Client: The target is a zinc-ribbon 15 domain-containing protein from Alphaproteobacteria: MVANFNRLDDLRLASMNVKAECGNCGHVGIVDGPKLWRWFAIHRWDATMTKVADHMRCSVCRRHPTMLTPTETSPSMDFGPCSEAEWKAVVARLRR

The starting binder is a nanobody, numbered sequentially along its chain: EVQLLESGGGEVQPGGSLRLSCAASGFTFSSSTMSWYRQAPGKQREWVSTISSDGSTNYAESVKGRFTISRDNAKNTLYLQMSSLRAEDTAVYYCAKIVNNWILDGEDGDDYNYWGQGTLVTVKP

A model of the two together, with the target as the first chain:
Amino acid sequence: MVANFNRLDDLRLASMNVKAECGNCGHVGIVDGPKLWRWFAIHRWDATMTKVADHMRCSVCRRHPTMLTPTETSPSMDFGPCSEAEWKAVVARLRR
Amino acid sequence: EVQLLESGGGEVQPGGSLRLSCAASGFTFSSSTMSWYRQAPGKQREWVSTISSDGSTNYAESVKGRFTISRDNAKNTLYLQMSSLRAEDTAVYYCAKIVNNWILDGEDGDDYNYWGQGTLVTVKP
């Protein structure tokens, strides 16, 4: 069976990351897939891969990625929370 | 500590050329994505050009064909060769080290990029 990566959940289960490409400025980044899944989960956003780009912006030019593809390549840097304390703080803010 | 120091700005006539430099230190330059931005008076900062660690380049439409970004990894220096300058190119130009990754909705997220102090380019009317 061809691996079916329709959702961030599928990437998390397969320990896959996300290669994000900006069609405007050419920026390419590898995002931690399980961490991205968790971010969507705590925000209760639609984790369908076709919807993931809507919540991401290029750190260079601020546009949405034009391509999101699964990859085994390790992320170069993290985004967002760096510790469980920071994760808890975000959840607390969201549940106010 | 990341340090970025721009130089090469000045006054120039329309149609003229300038070459900006950015001396970098405090990080592994050869593995970093580097960009130029500019900010004209009363306007928001805008992206000009980016060069990736593999040498791939991209340009804003407004400067494509007139500006060339380059890097010298041996000298830890980023360059912007500007030609056919126009009045609308007048701005403070900033060198930036892109602390990669994508900005997610829901962050308090400012850019985590490192910026130089800028160098002024003035194209006389």
């Amino acid at each position: 069976m061809v691996a079916n990566f329709n959702r961030l959940d599928d990437l998390r289960l397969a320990s896959m990351n996300v290669k994000a490409e900006c069609g405007n400025c050419g920026h390419v980044g590898i995002v931690d897939g399980p961490k991205l899944w968790r971010w969507f989960a705590i925000h209760r956003w639609d984790a369908t891969m076709t919807k993931v780009a809507d919540h991401m912006r290029c750190s260079v030019c601020r546009r949405h990625p034009t391509m999101l593809t699964p990859t085994e390549t390790s992320p170069s840097m993290d985004f967002g929370p760096c510790s469980e304390a920071e994760w808890k703080a975000v959840v607390a803010r969201l549940r106010r | 500590e990341v340090q970025l120091l721009e130089s090469g700005g000045g006054e120039v006539q329309p149609g003229g050329s300038l070459r900006l430099s950015c001396a970098a230190s405090g990080f592994t330059f050869s593995s970093s994505t580097m960009s130029w931005y500019r900010q004209a008076p009363g306007k928001q900062r805008e992206w000009v050009s980016t060069i990736s660690s593999d040498g791939s380049t991209n340009y804003a439409e407004s400067v494509k064909g007139r500006f060339t970004i380059s890097r010298d990894n041996a000298k830890n220096t980023l360059y912007l060769q500007m030609s056919s300058l126009r009045a609308e190119d007048t701005a403070v130009y900033y060198c930036a080290k892109i602390v990669n990754n994508w900005i997610l909705d829901g962050e308090d997220g400012d850019d985590y990029n490192y910026w130089g102090q800028g160098t002024l380019v003035t194209v006389k009317p």

How does it sit?

Consultant: The complexes are modelled, so every structure and binding outcome is a prediction rather than a measurement. The binder's CDR3 loop dominates. Its W102 nestles among target A20, C22, M56 and P65, its L104 meets target L36, W39 and F79, and its I103 and D105 pair backbones with target R57 and H55. Framework Y37 and W47 rest against target V60.

Client: Does it bind better with N to I at position 100, W to F at 102 and D to E at 105?

Consultant: Yes, better in the predictions, so this candidate becomes the template for further edits. Position 100 trades contact with target M77 for a backbone hydrogen bond to target S59, while binder F102 and E105 keep their predecessors' partners. No single edit can take the credit.

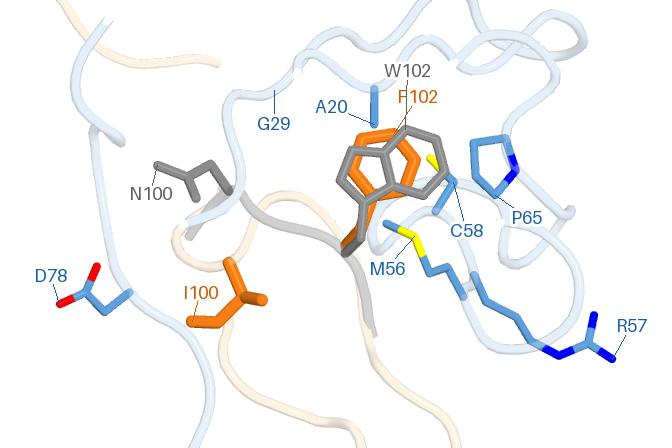
W to F at 102 and N to I at 100 near target A20, M56 and P65, with old side chains gray, new ones orange and target residues blue. The close-ups each come from a single predicted structure, whose polar contacts are dashed; the text counts only contacts that most of the models share.

Client: If we introduce N to L at position 58 and E to K at 107, should we expect improvement?

Consultant: No, expect a steep decline, with no reliable placement. In the template, these side chains hydrogen-bond to the backbone of target C25 and G80. Leucine cannot do that, and lysine reverses a charge, so either may contribute.

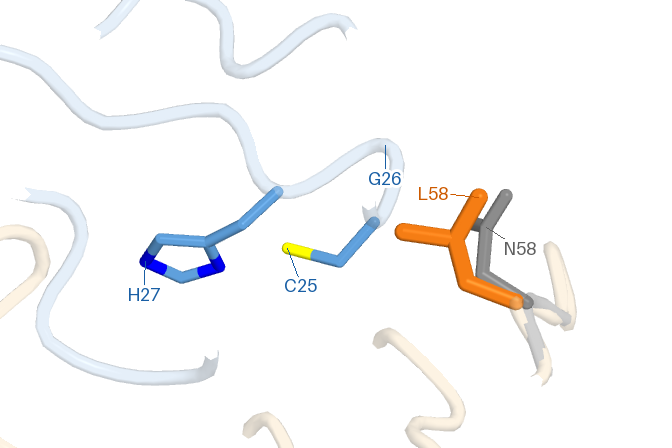
N to L at 58, overlaid on the template's pose near target C25, G26 and H27.

Client: True or false: N to S at position 101, F to L at 102 and I to W at 103 weaken predicted binding.

Consultant: True, greatly, and no dependable pose emerges. Leucine may underfill the ring's pocket around target A20 and M56, while tryptophan may crowd the backbone pairing with target R57.

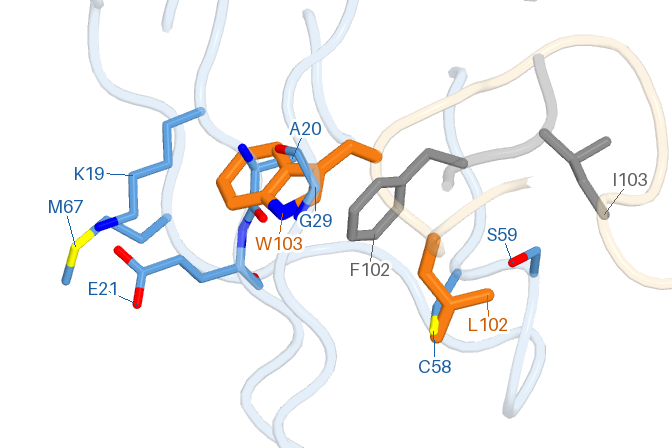
F to L at 102 and I to W at 103, overlaid on the template's pose near target A20, C58 and S59.

Client: Does it bind better with N to Y at position 101 and E to Y at 105?

Consultant: No, it is predicted to be far worse, with its placement uncertain. The original side chains hydrogen-bond to target I30 and H55, and two bulky rings may not fit that arrangement.

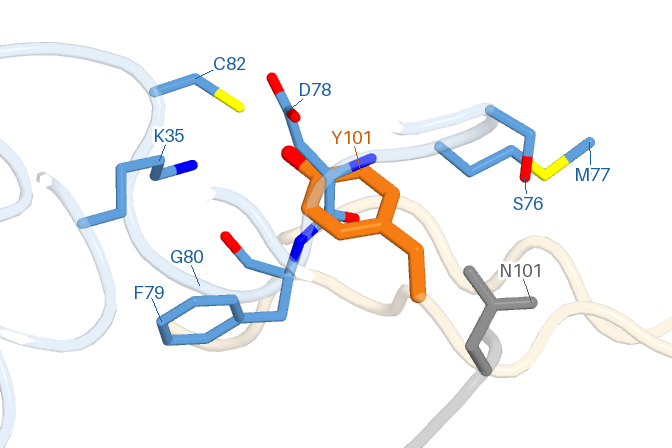
N to Y at 101, overlaid on the template's pose near target M77 and F79.

Client: Should we expect a gain from L to D at position 104?

Consultant: No, expect a large decline, without a convincing pose. Leucine lies against target L36, W39 and F79, and burying a charge in that greasy patch is probably costly.

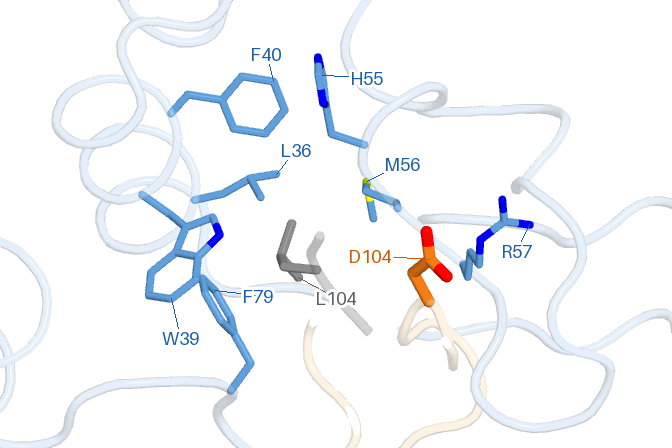
L to D at 104, overlaid on the template's pose near target L36, W39 and F79.

Client: True or false: S to N at position 32, E to D at 105 and G to D at 106 loosen predicted binding.

Consultant: True, it is modelled as looser. Position 32 stays off the interface and 105 keeps its partners. Binder D106 gains a hydrogen bond to target H43 and a salt bridge to target R93, but binder I103 and D110 lose target R62, which may outweigh those gains.

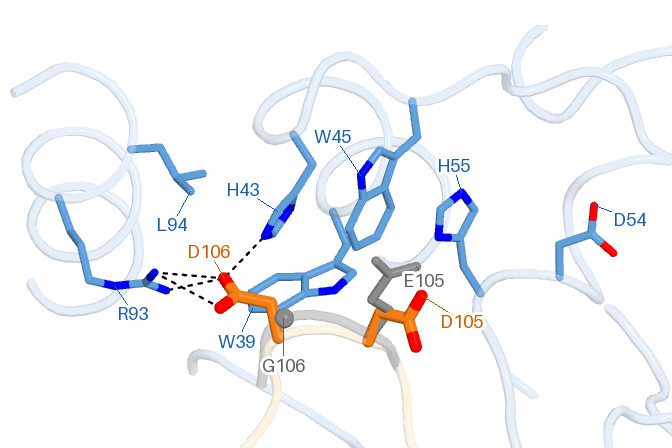
E to D at 105 and G to D at 106 near target H43, H55 and R93.

Client: Does it bind better with F to Y at position 102 and E to V at 105?

Consultant: No, the prediction is far worse, with no trustworthy pose. Tyrosine brings a hydroxyl to a largely nonpolar pocket, and valine lacks glutamate's side-chain hydrogen bond to target H55. Either could be responsible.

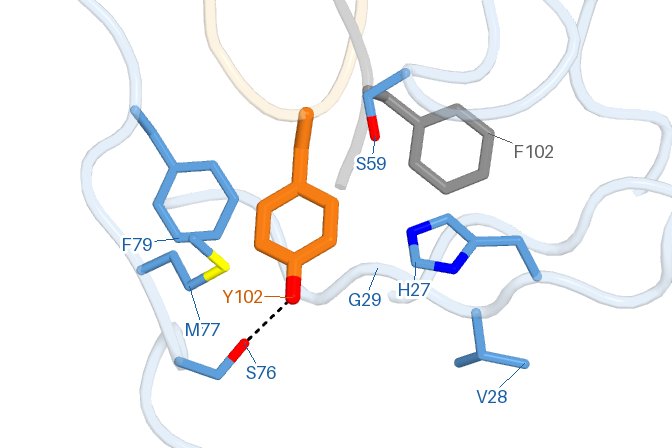
F to Y at 102 near target H27, S59 and M77.

Client: Should we expect improvement from N to W at position 101?

Consultant: No, expect a decline. The ring spreads over target H27, V28 and M77, but asparagine's hydrogen bond to the target I30 backbone disappears without replacement. This site seems to prefer a small polar group.

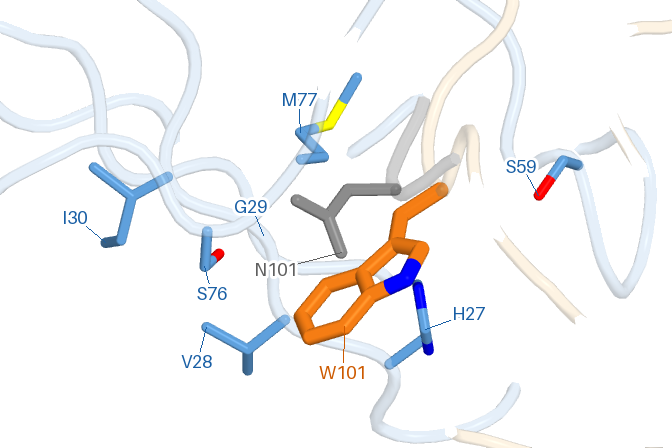
N to W at 101 near target H27, I30 and M77.

Client: True or false: N to D at position 101 weakens predicted binding.

Consultant: False; it is modelled as tighter and becomes the template. Aspartate also gives up target I30, but hydrogen-bonds to target H27 instead, which plausibly explains the gain. Its backbone bonds to target S59 remain.

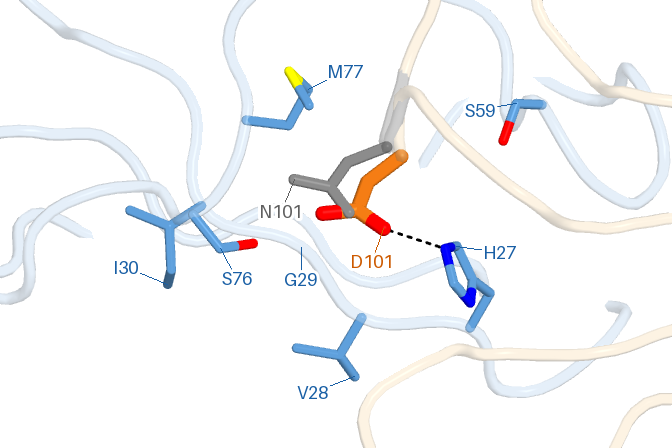
N to D at 101 near target H27, I30 and S59.

Client: Does it bind better with I to F at position 100, L to D at 104 and D to E at 110?

Consultant: No, far worse in the predictions, and the pose shifts. Position 100 loses its bond to target S59, and 110 its salt bridge to target R62. Binder D104 finds target R57 but abandons target L36 and F79, again suggesting that charge suits that patch poorly.

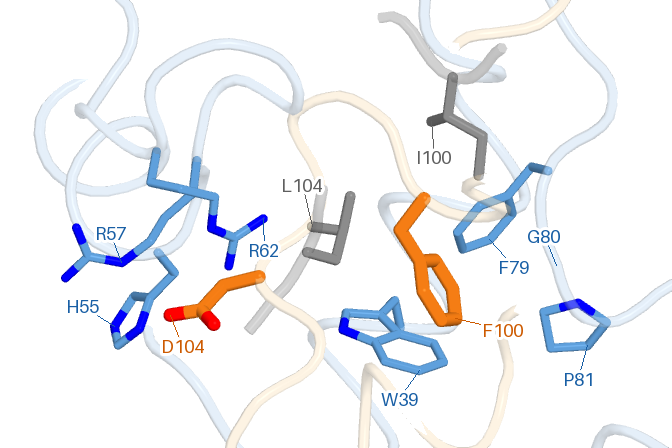
L to D at 104 and I to F at 100 near target W39, R57 and F79.

Client: If we introduce N to I at position 58, should the binder improve?

Consultant: No, expect a decline. This CDR2 position keeps target C25 but loses target G26. Branched isoleucine may fit that loop less well.

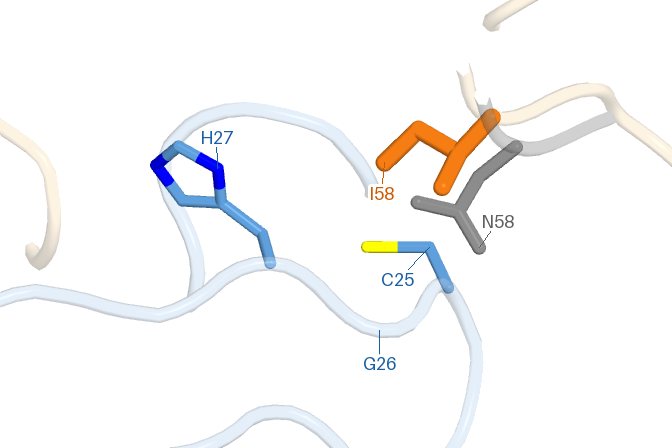
N to I at 58 near target C25 and G26.

Client: True or false: I to V at position 100, G to S at 106 and D to G at 108 loosen predicted binding.

Consultant: True, computed binding is weaker. Valine keeps isoleucine's partners and serine gains a hydrogen bond to target H43. However, position 106's backbone bond and 108's salt bridge to target R93 both vanish, perhaps costing more.

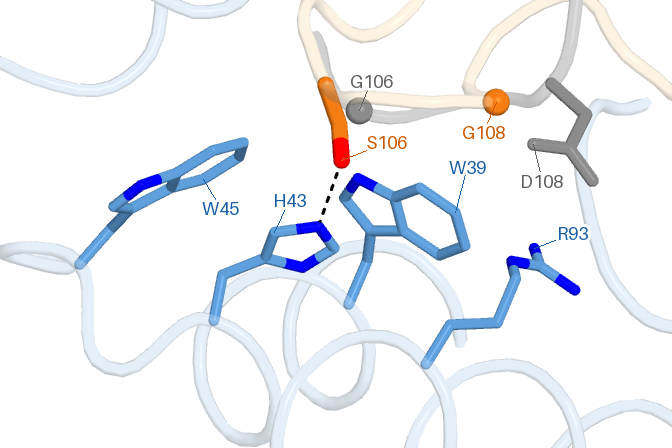
G to S at 106 and D to G at 108 near target H43 and R93.

Client: Does it bind better with I to H at position 100, F to W at 102 and L to P at 104?

Consultant: No, it is predicted to be far worse. Histidine and tryptophan add hydrogen bonds, but proline loses target L36 and may strain the loop. Framework contacts also move, so the cause is uncertain.

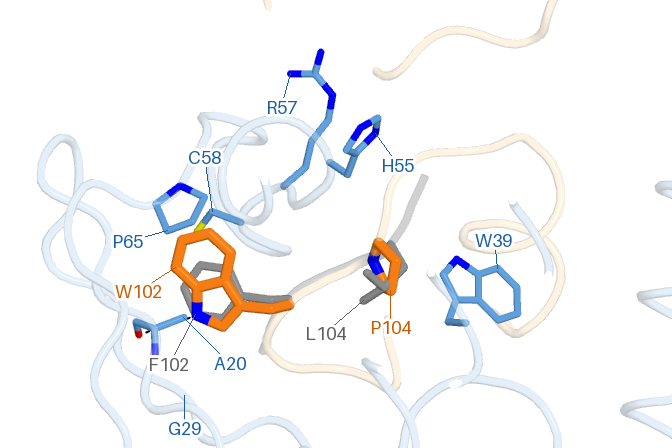
F to W at 102 and L to P at 104 near target A20, W39 and P65.

Client: Should we expect a gain from E to L at position 107?

Consultant: Yes, improvement is expected, and this candidate becomes the template. Leucine stays against target W39 while dropping glutamate's contacts with target F79 and G80. A nonpolar side chain may suit that aromatic surface, though the contacts alone don't explain the gain.

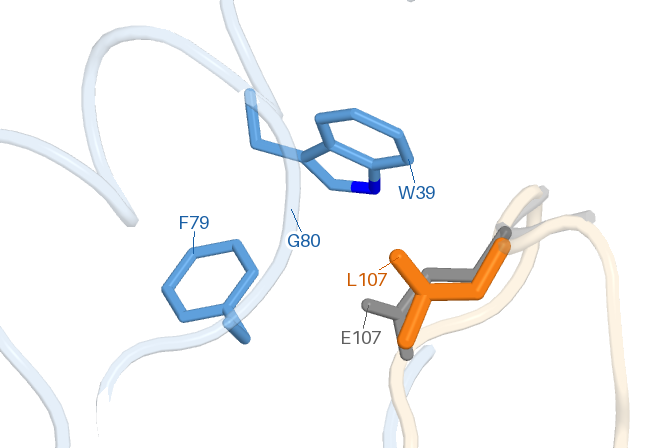
E to L at 107 near target W39, F79 and G80.

Client: True or false: T to I at position 33, L to I at 104 and G to E at 109 weaken predicted binding.

Consultant: False; it is modelled as tighter, and all three carry forward. Position 33 in CDR1 switches from target H27 to V60, while binder Y37 and W47 move to target R62. Position 104 keeps its hydrophobic partners and 109 has no lasting contact. Their contributions cannot be separated.

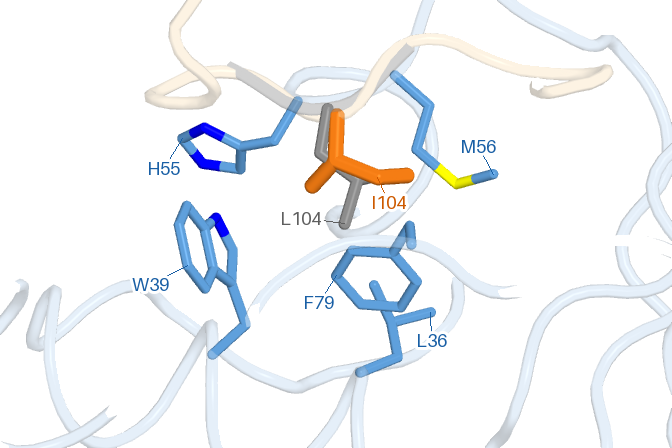
L to I at 104 near target L36, W39 and F79.

Client: Does it bind better with N to Y at position 58 and G to S at 106?

Consultant: Yes, the prediction is better, making this the template. Tyrosine trades a hydrogen bond to target C61 for broader packing across target C25, V60 and C61. Where glycine only grazes the surface, serine hydrogen-bonds to target H43 and leans on target W45. Either may help.

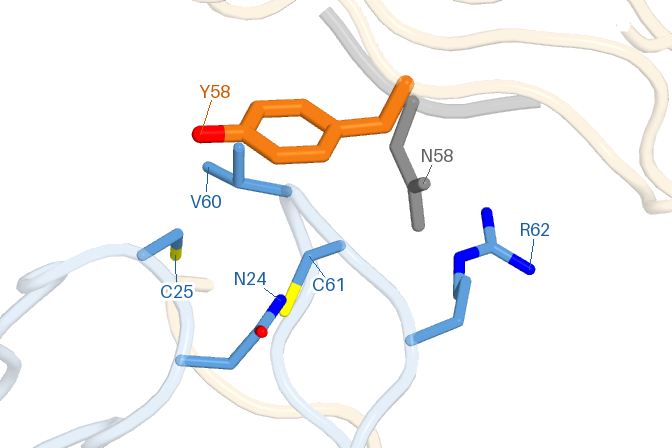
N to Y at 58 near target C25, V60 and C61.

Client: Should we expect improvement from I to D at position 100, E to D at 105 and S to G at 106?

Consultant: No, expect a large decline. Position 100 leaves target F79 for M77, and glycine forfeits the bond to target H43, while 105 keeps its partners. Both losses may matter.

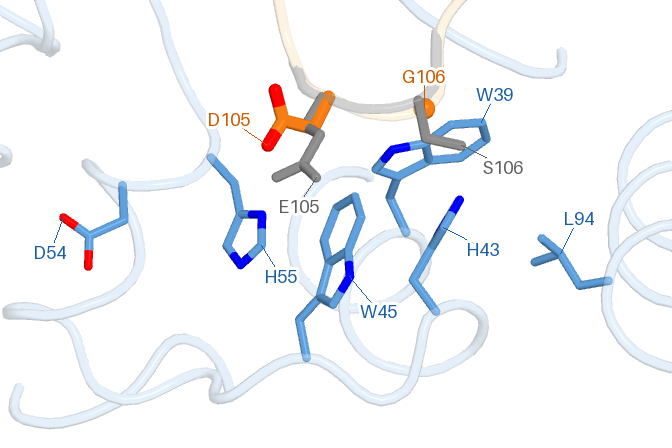
E to D at 105 and S to G at 106 near target H43, W45 and H55.

Client: Which design comes out best overall?

Consultant: The template that gains Y58 and S106, predicted to bind far better than the start: EVQLLESGGGEVQPGGSLRLSCAASGFTFSSSIMSWYRQAPGKQREWVSTISSDGSTYYAESVKGRFTISRDNAKNTLYLQMSSLRAEDTAVYYCAKIVIDFIIESLDEDDYNYWGQGTLVTVKP

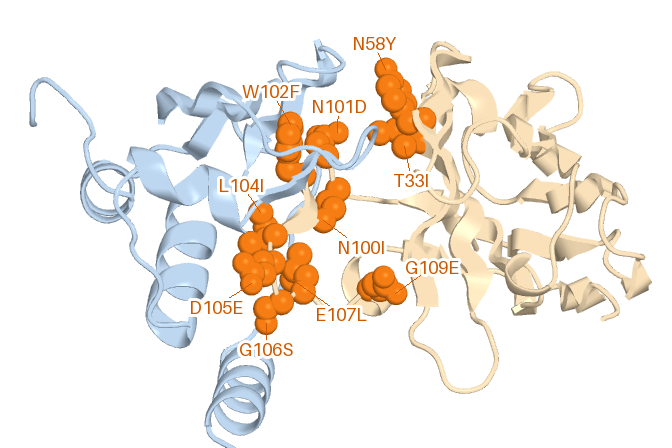
The final complex, with target pale blue, binder pale orange and side chains that differ from the start as orange spheres.

Client: What does this target want from a binder?

Consultant: The predictions favor a CDR3 that pairs backbones with target H55, R57 and S59, with binder F102 filling the pocket by target A20 and M56. They favor aspartate at 101 facing target H27, and aliphatic side chains at 100, 104 and 107 around target W39 and F79. In the best combination, binder E105 and S106 hydrogen-bond to target histidines, while binder I33 and Y58 cover target V60.

They disfavor aspartate at 104, tryptophan at 101 and isoleucine at 58. Replacing binder F102 or E105 also looks risky, though that evidence comes only from combined edits.